Mutating an antibody Fv against Mediator subunit mdt-20

The target was Mediator of RNA polymerase II transcription subunit 20 (mdt-20) from Caenorhabditis briggsae: MGVSWVFEAEQTAKSVERILEGIGAELMGQFQVDVIPYNPATPSTDYATNIVMHHSKCPQSTFSICPKTDFRVSPKAVCDRGFDLILGKLAGGLVIDNAGKIEINGNEYNIHSDWTVRVGTATQGTTVKGVVVEVEYDPTVIIVQCREMMAEFIKQVFNKYHETQPEIFKITEKPERYSTLDTMWQYLQIAAKLRKKT

The starting Fv, numbered sequentially along each chain, was: VH: EVQLVQSGAEVKKPGATVKISCKVSGYTFTDYYMNWVQQAPGKGLEWMGWIDPRSGETDVAEKFQGRVTITADTSTDTAYMELSSLRSEDTAVYYCATDLYYWGSYFDYWGQGTTVTVSS VL: DIQMTQSPSSLSASVGDRVTITCKASQSISSYVDWYQQKPGKAPKLLIYAASSLQSGVPSRFSGSGSGTDFTFTISSLQPEDIATYYCQQSYSTPYTFGGGTKVEIK

The predicted pose of the binder on its target:
Amino acid sequence: MGVSWVFEAEQTAKSVERILEGIGAELMGQFQVDVIPYNPATPSTDYATNIVMHHSKCPQSTFSICPKTDFRVSPKAVCDRGFDLILGKLAGGLVIDNAGKIEINGNEYNIHSDWTVRVGTATQGTTVKGVVVEVEYDPTVIIVQCREMMAEFIKQVFNKYHETQPEIFKITEKPERYSTLDTMWQYLQIAAKLRKKT
Amino acid sequence: EVQLVQSGAEVKKPGATVKISCKVSGYTFTDYYMNWVQQAPGKGLEWMGWIDPRSGETDVAEKFQGRVTITADTSTDTAYMELSSLRSEDTAVYYCATDLYYWGSYFDYWGQGTTVTVSS
Amino acid sequence: DIQMTQSPSSLSASVGDRVTITCKASQSISSYVDWYQQKPGKAPKLLIYAASSLQSGVPSRFSGSGSGTDFTFTISSLQPEDIATYYCQQSYSTPYTFGGGTKVEIK
Repeated sequence: MGVSWVFEAEQTAKSVERILEGIGAELMGQFQVDVIPYNPATPSTDYATNIVMHHSKCPQSTFSICPKTDFRVSPKAVCDRGFDLILGKLAGGLVIDNAGKIEINGNEYNIHSDWTVRVGTATQGTTVKGVVVEVEYDPTVIIVQCREMMAEFIKQVFNKYHETQPEIFKITEKPERYSTLDTMWQYLQIAAKLRKKT
Repeated sequence: EVQLVQSGAEVKKPGATVKISCKVSGYTFTDYYMNWVQQAPGKGLEWMGWIDPRSGETDVAEKFQGRVTITADTSTDTAYMELSSLRSEDTAVYYCATDLYYWGSYFDYWGQGTTVTVSS
Repeated sequence: DIQMTQSPSSLSASVGDRVTITCKASQSISSYVDWYQQKPGKAPKLLIYAASSLQSGVPSRFSGSGSGTDFTFTISSLQPEDIATYYCQQSYSTPYTFGGGTKVEIK
């Protein structure tokens, strides 16, 4: 996967998709992201809420983050598909919070082979919470090589949201390799905000 | 070091407007919601609303609808809460508060509070 | 709106006693309950989040438990510095709501 910029859109998913179709985007299929909180089962100083996530683009991976104020200090891991089964077997450990789960379901588009755009509707249970857009630039994993181009793409295509720059994009020092966990952190932050909406 | 610094105490007459500021430092202001909480003398805590400083979007509790305006100035990293048509029951301490971890809206950082006294 | 019914409204206990405070939500809120301590003239301080997670720097004598509608906050051994008012808060959905508070005093 390349570098992604994930943001919440004010328009409906259909409206966003109409914009993409108008610039020649090709529908490539469906995508899903889920964001699942697991909470301590019993009082403990050793455990905190763990956010378990999946992205349909990475079907063999389970992503786990214990979010802190800063991504860099947040405990995090990429695990294989069996990680969810292990969590379910931890006695006195973590319990799934189905009521707090956010699911993002939608469509994936390709533009000129280099750009992948995912447009999804976020739900909590049966309640629609908002629209999430992921813009991925496929050719690189080095943020400084693409971040200004990605901001210009978002500005040209959507006429706004170019100032919703993810915090990972504010790194100006050494180039860091972008990973799928950086994408999942963005989904986590957006899901957390969407959960706070009525 | 995260700090939320509020403007000073205010004395107002019924029907007036008060605007309280909350200046932040130690984190990226536009990345997190800012909340406002009222506490009347000898009473409990009551959530008033939040703002997303990046978009300007707000959510305001029904009790305060029509009287509360929550705004943010991203150039000064300052949030504002304006309460109009003041009544004697609006006499309270007002807090700004944020959570820097969002899963559950728990408030790990609070301003020092701003006392507003409404008296004729 | 989700109501949080906190009890007792006040209590007195001796140093070293186990203190228990409860909150009941008017609907299921999973583990989205947080507990605050407030001393006179001060802003509230977060002690427990997500029903049972201890905030950094908070002494281990403080704990929380519960899920769904019934939540418990415990001080395992009351200390003189724990004199305060304690509040639960639901963080499940807006409007976020607090319990009525529990004033804890030393006998």

All structures and effects on binding were computed, and none was tested experimentally.

The first variant combined heavy E57Y and Y101W with light S30F and S53I. Against the starting design, the predicted advantage went to the start. Heavy E57 in CDR-H2 had formed a salt bridge with target K197, despite lying near the like-charged target E8, and light S30 in CDR-L1 had hydrogen-bonded to target D97. Tyrosine lacks that charge and phenylalanine that hydroxyl, but the variant could not be placed reliably, so the cause stayed uncertain.

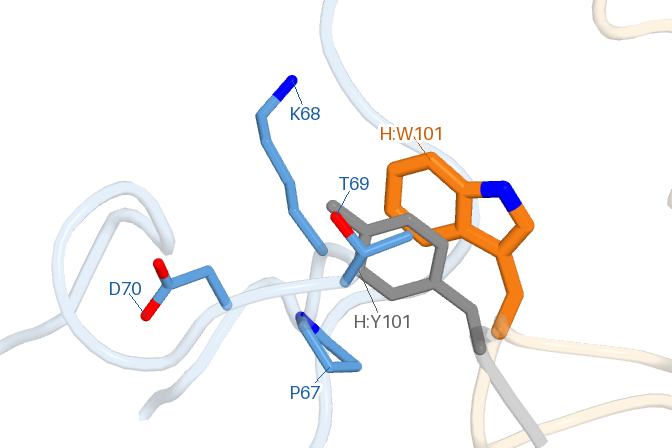
Heavy Y101W is shown with target P67, K68, T69 and D70, with the old side chain gray, the new one orange and target residues blue. Dashes in these pictures mark polar contacts in a single prediction; the text counts only contacts that most of the models share.

The variant with heavy Y101L and W103M and light S30N, S53R and S91R showed far poorer predicted binding than the start. Heavy W103 in CDR-H3 had rested against target V35, P37, I51, A191, A192 and R195. A slender methionine may fill this largely hydrophobic site poorly, although five mutations and no trustworthy model of the complex left that unproven.

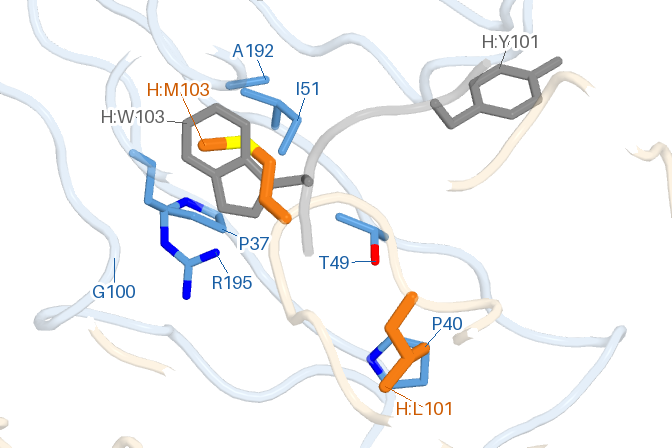
Heavy W103M and Y101L are shown with target residues including P37, I51, A192 and R195.

Next came heavy D52N, R54S and S55G in CDR-H2, with T98R and S105D in CDR-H3. Modeled binding was far stronger than that of the start, and this variant became the current lead. Heavy S105 had only grazed target K196, whereas the aspartate formed salt bridges with both target R195 and K196. Removing heavy R54 also took a positive charge away from target K170 and K193.

The pose shifted: heavy position 52 traded its salt bridge with target K193 for contact with target T69, and heavy D31 paired with target K68. Better charge matching plausibly drove the gain, but no mutation was isolated.

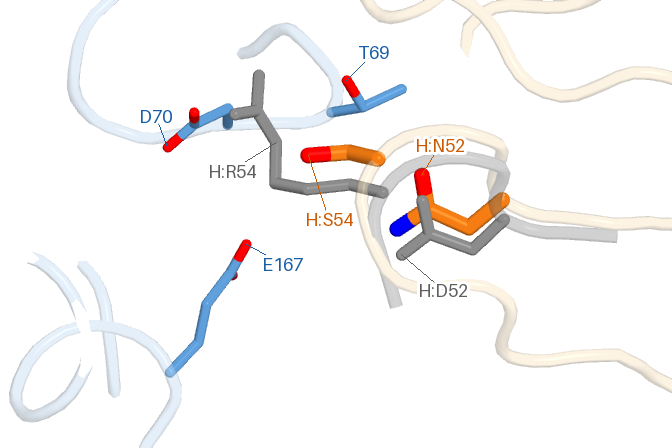
Heavy R54S and D52N are shown with target T69, D70 and E167, with the old binder laid onto the new pose.

Light V33L and D34N in CDR-L1, set against the current lead, gave a predicted tie and were not kept. Neither position held a steady contact before or after. A new hydrogen bond from heavy Y102 to target Q189 brought no evident benefit.

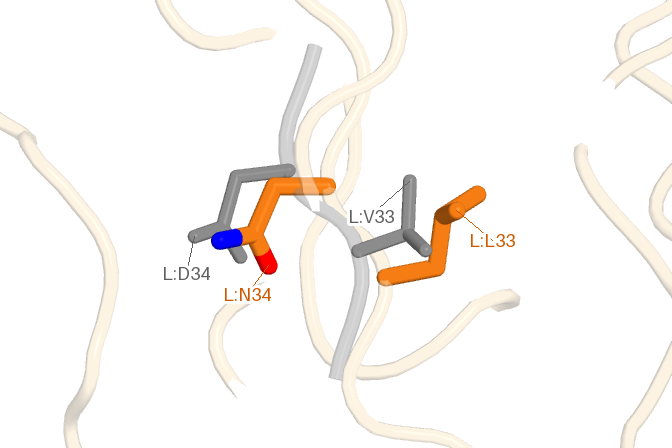
Light V33L and D34N are shown, with no target residue close enough to draw.

The heavy Y102F variant, in CDR-H3, showed probably poorer predicted binding and was set aside. The tyrosine had lain against target P67, K68, W185, L188, Q189 and A192, while phenylalanine kept only P67, L188 and A192. Since the two differ only by a hydroxyl, that group may have helped seat the ring in this partly polar site.

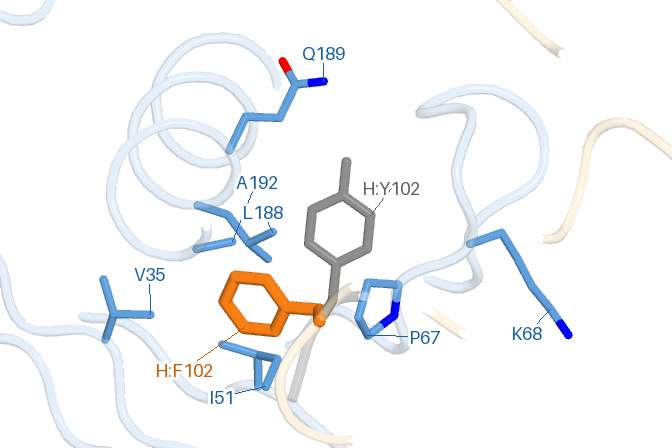
Heavy Y102F is shown with target residues including P67, K68, L188, Q189 and A192.

With heavy N35H in CDR-H1 and light D34A in CDR-L1, computed binding was weaker than that of the current lead. Neither position steadily touched the target in either form, so the effect was presumably indirect. In CDR-H3, heavy D105 lost its salt bridge to target R195 and heavy Y101 lost its hold on target K196, although heavy W103 gained a backbone hydrogen bond to target R195.

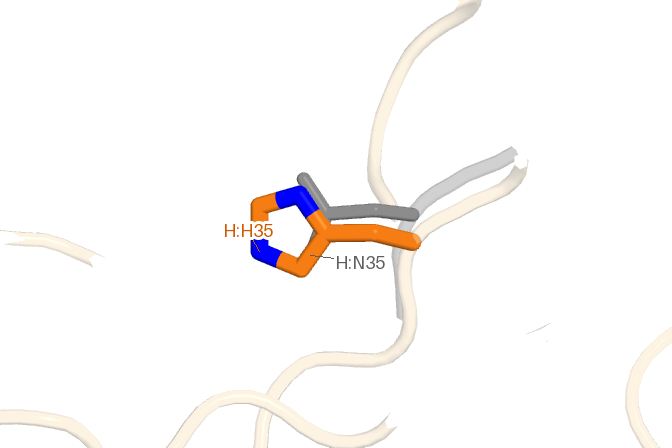
Heavy N35H is shown, with no target residue near enough to draw.

Heavy T30S and Y101W with light Y32W were then compared with the current lead, and the predicted advantage went to the lead by a wide margin. Light Y32 in CDR-L1 had hydrogen-bonded to target D97 and leaned on target R195. Heavy Y101 had contacted target A192 and K196, and the backbone of heavy T30 had bonded to target T69. Two bulky tryptophans may have crowded the interface, but no dependable pose emerged to check this.

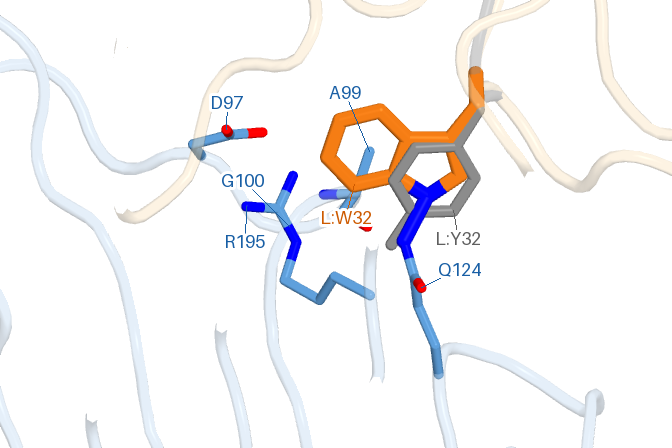
Light Y32W is shown with target D97, A99, G100, Q124 and R195, with the old binder laid onto the new pose.

The variant carrying heavy I51V, N52D, S54R and G55D in CDR-H2, plus light S93E in CDR-L3, showed better predicted binding and became the current lead. The restored heavy D52 and the new heavy D55 both formed salt bridges with target K193, a plausible source of the gain. The pose shifted again, moving heavy D31 from target K68 to T69. Light position 93 left target K196 and only brushed target T127. Heavy R54 was also back, so an arginine there was compatible with improvement.

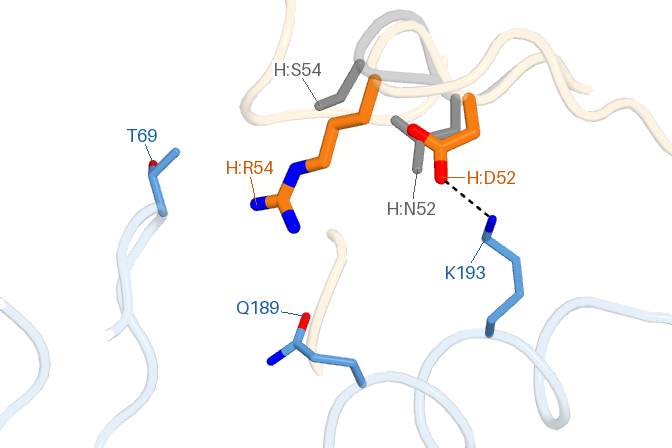
Heavy N52D and S54R are shown with target T69, Q189 and K193, with the old binder laid onto the new pose.

For heavy N35H and G104H with light E93D, modeled binding was weaker than that of the current lead. Light D93 gained a salt bridge with target K129, while heavy H104 in CDR-H3 merely skimmed target N39 and T49. Hydrogen bonds from light Y96 to target K196 and from heavy D31 to target T69 disappeared. Heavy N35H had now appeared in two setbacks, though never alone.

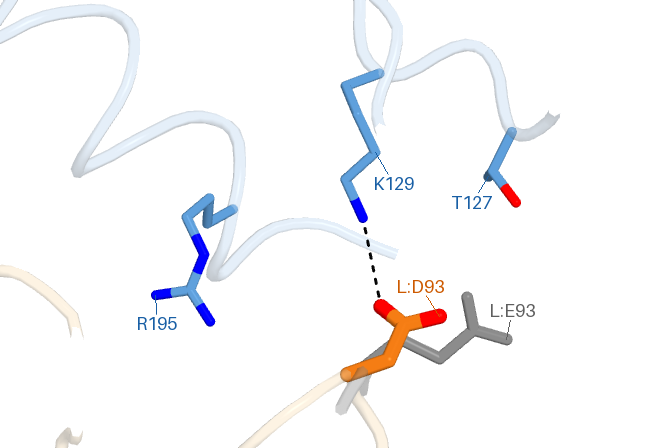
Light E93D is shown with target T127, K129 and R195.

Heavy Y101F and G104S with light E93D, against the current lead, produced a predicted tie, and the lead stayed. The bridge to target K129 formed again, heavy S104 lightly touched target T49, and heavy F101 made no lasting contact. Any gain may have been offset as heavy R54 approached the like-charged target K193 and heavy D31 lost its hydrogen bond to target T69.

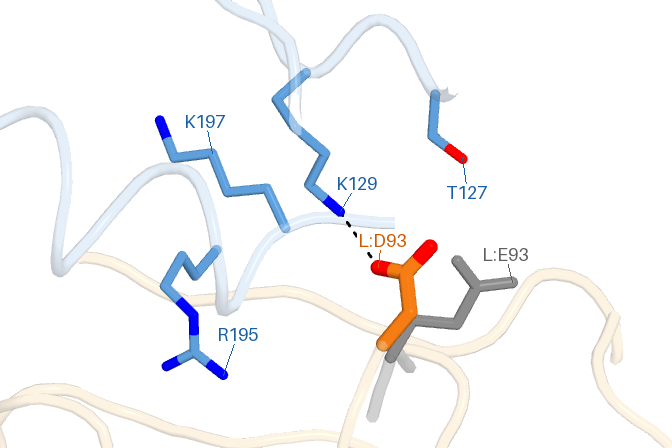
Light E93D is shown with target T127, K129, R195 and K197.

The variant with heavy V60Y in the framework and L100R and Y101P in CDR-H3 showed essentially unchanged predicted binding and was not adopted. Heavy Y60 made no steady contact, and heavy P101, like the tyrosine, only grazed the target. Heavy R100 bonded to target K196 through its backbone, an interaction that made no use of the added charge.

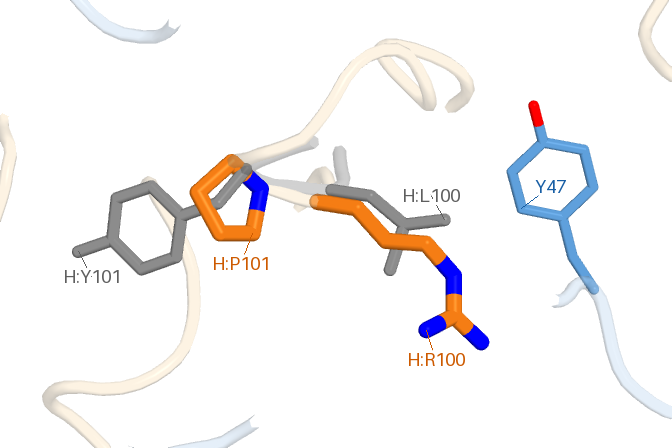
Heavy L100R and Y101P are shown with target Y47.

Heavy D105Q was assessed alone, and its computed binding was weaker than that of the current lead. Salt bridges to target R195 and K196 gave way to a hydrogen bond with R195. Glutamine is polar but neutral, so this comparison suggested that the negative charge itself mattered beside these basic helix residues.

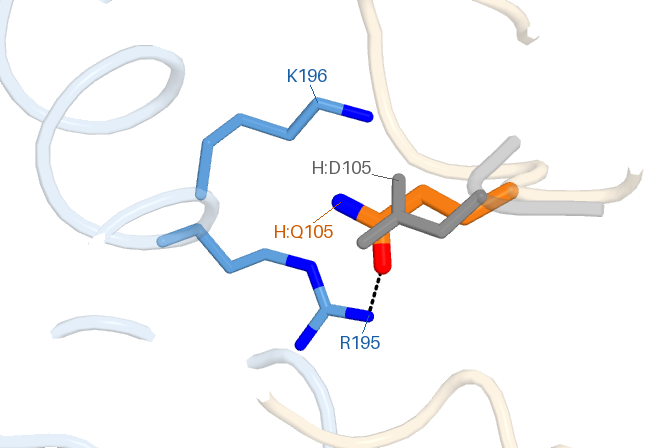
Heavy D105Q is shown with target R195 and K196.

Heavy Y101P, G104S and Y106W in CDR-H3 were combined with light E93D. The predicted advantage went to the variant, which became the current lead. Heavy Y106 had made no steady contact, but the larger tryptophan reached Y47 on a target loop. Light D93 paired with target K129, and light Y92 gained a hydrogen bond to the backbone of target A99. The other three mutations had all appeared in ties, which pointed toward the new aromatic contact without isolating it.

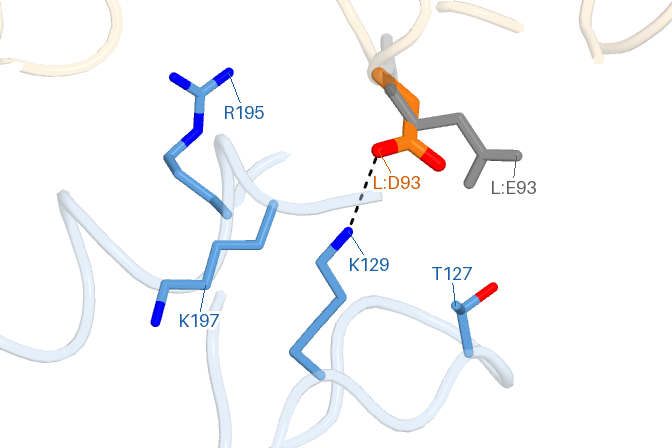
Light E93D is shown beside target T127, K129, R195 and K197.

The heavy P101V variant showed about the same predicted binding as the current lead, so proline stayed. Neither residue held a steady contact with the target, consistent with a position that now contributed little directly.

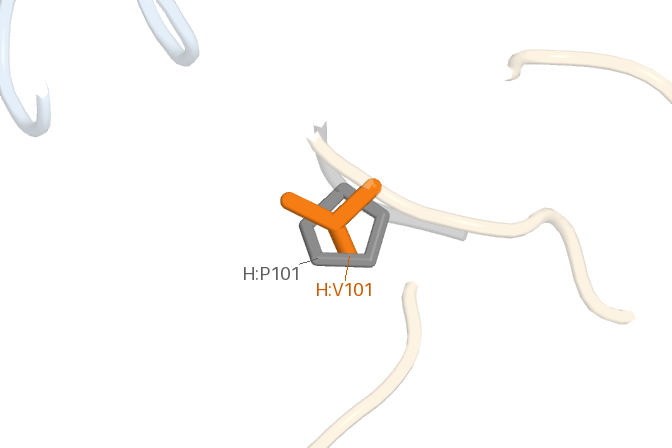
Heavy P101V is shown, with no target residue within drawing range.

The best design carried heavy I51V, S55D, T98R, Y101P, G104S, S105D and Y106W with light S93D, and was predicted to bind far better than the start.

Its sequence was: VH: EVQLVQSGAEVKKPGATVKISCKVSGYTFTDYYMNWVQQAPGKGLEWMGWVDPRDGETDVAEKFQGRVTITADTSTDTAYMELSSLRSEDTAVYYCARDLPYWSDWFDYWGQGTTVTVSS VL: DIQMTQSPSSLSASVGDRVTITCKASQSISSYVDWYQQKPGKAPKLLIYAASSLQSGVPSRFSGSGSGTDFTFTISSLQPEDIATYYCQQSYDTPYTFGGGTKVEIK

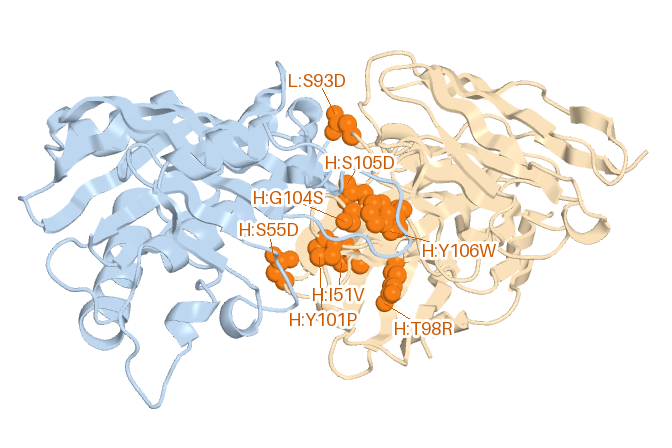
The final complex is shown with the target pale blue, the binder pale orange and side chains that differ from the start as orange spheres.

Overall, the predictions favored acidic side chains facing the target's basic helix and the loop after it. Heavy D52, D55 and E57 met target K193, with E57 also reaching target K197. Heavy D99 met target K196, and heavy D105, the best-supported choice, bridged target R195 and K196. Light D93 added a bridge to target K129, though that did not guarantee a gain.

They also favored large aromatics beside these charges: heavy W103 in the hydrophobic site around target V35, P37 and I51, heavy W106 on target Y47, light Y32 at target D97, and heavy Y102, probably with its hydroxyl, at target Q189. Heavy position 101 tolerated phenylalanine, proline and valine. Neutralizing heavy D105 was the clearest thing to avoid. Heavy N35H, Y101W and W103M and light Y32W also warranted caution, although each was tried only alongside other mutations.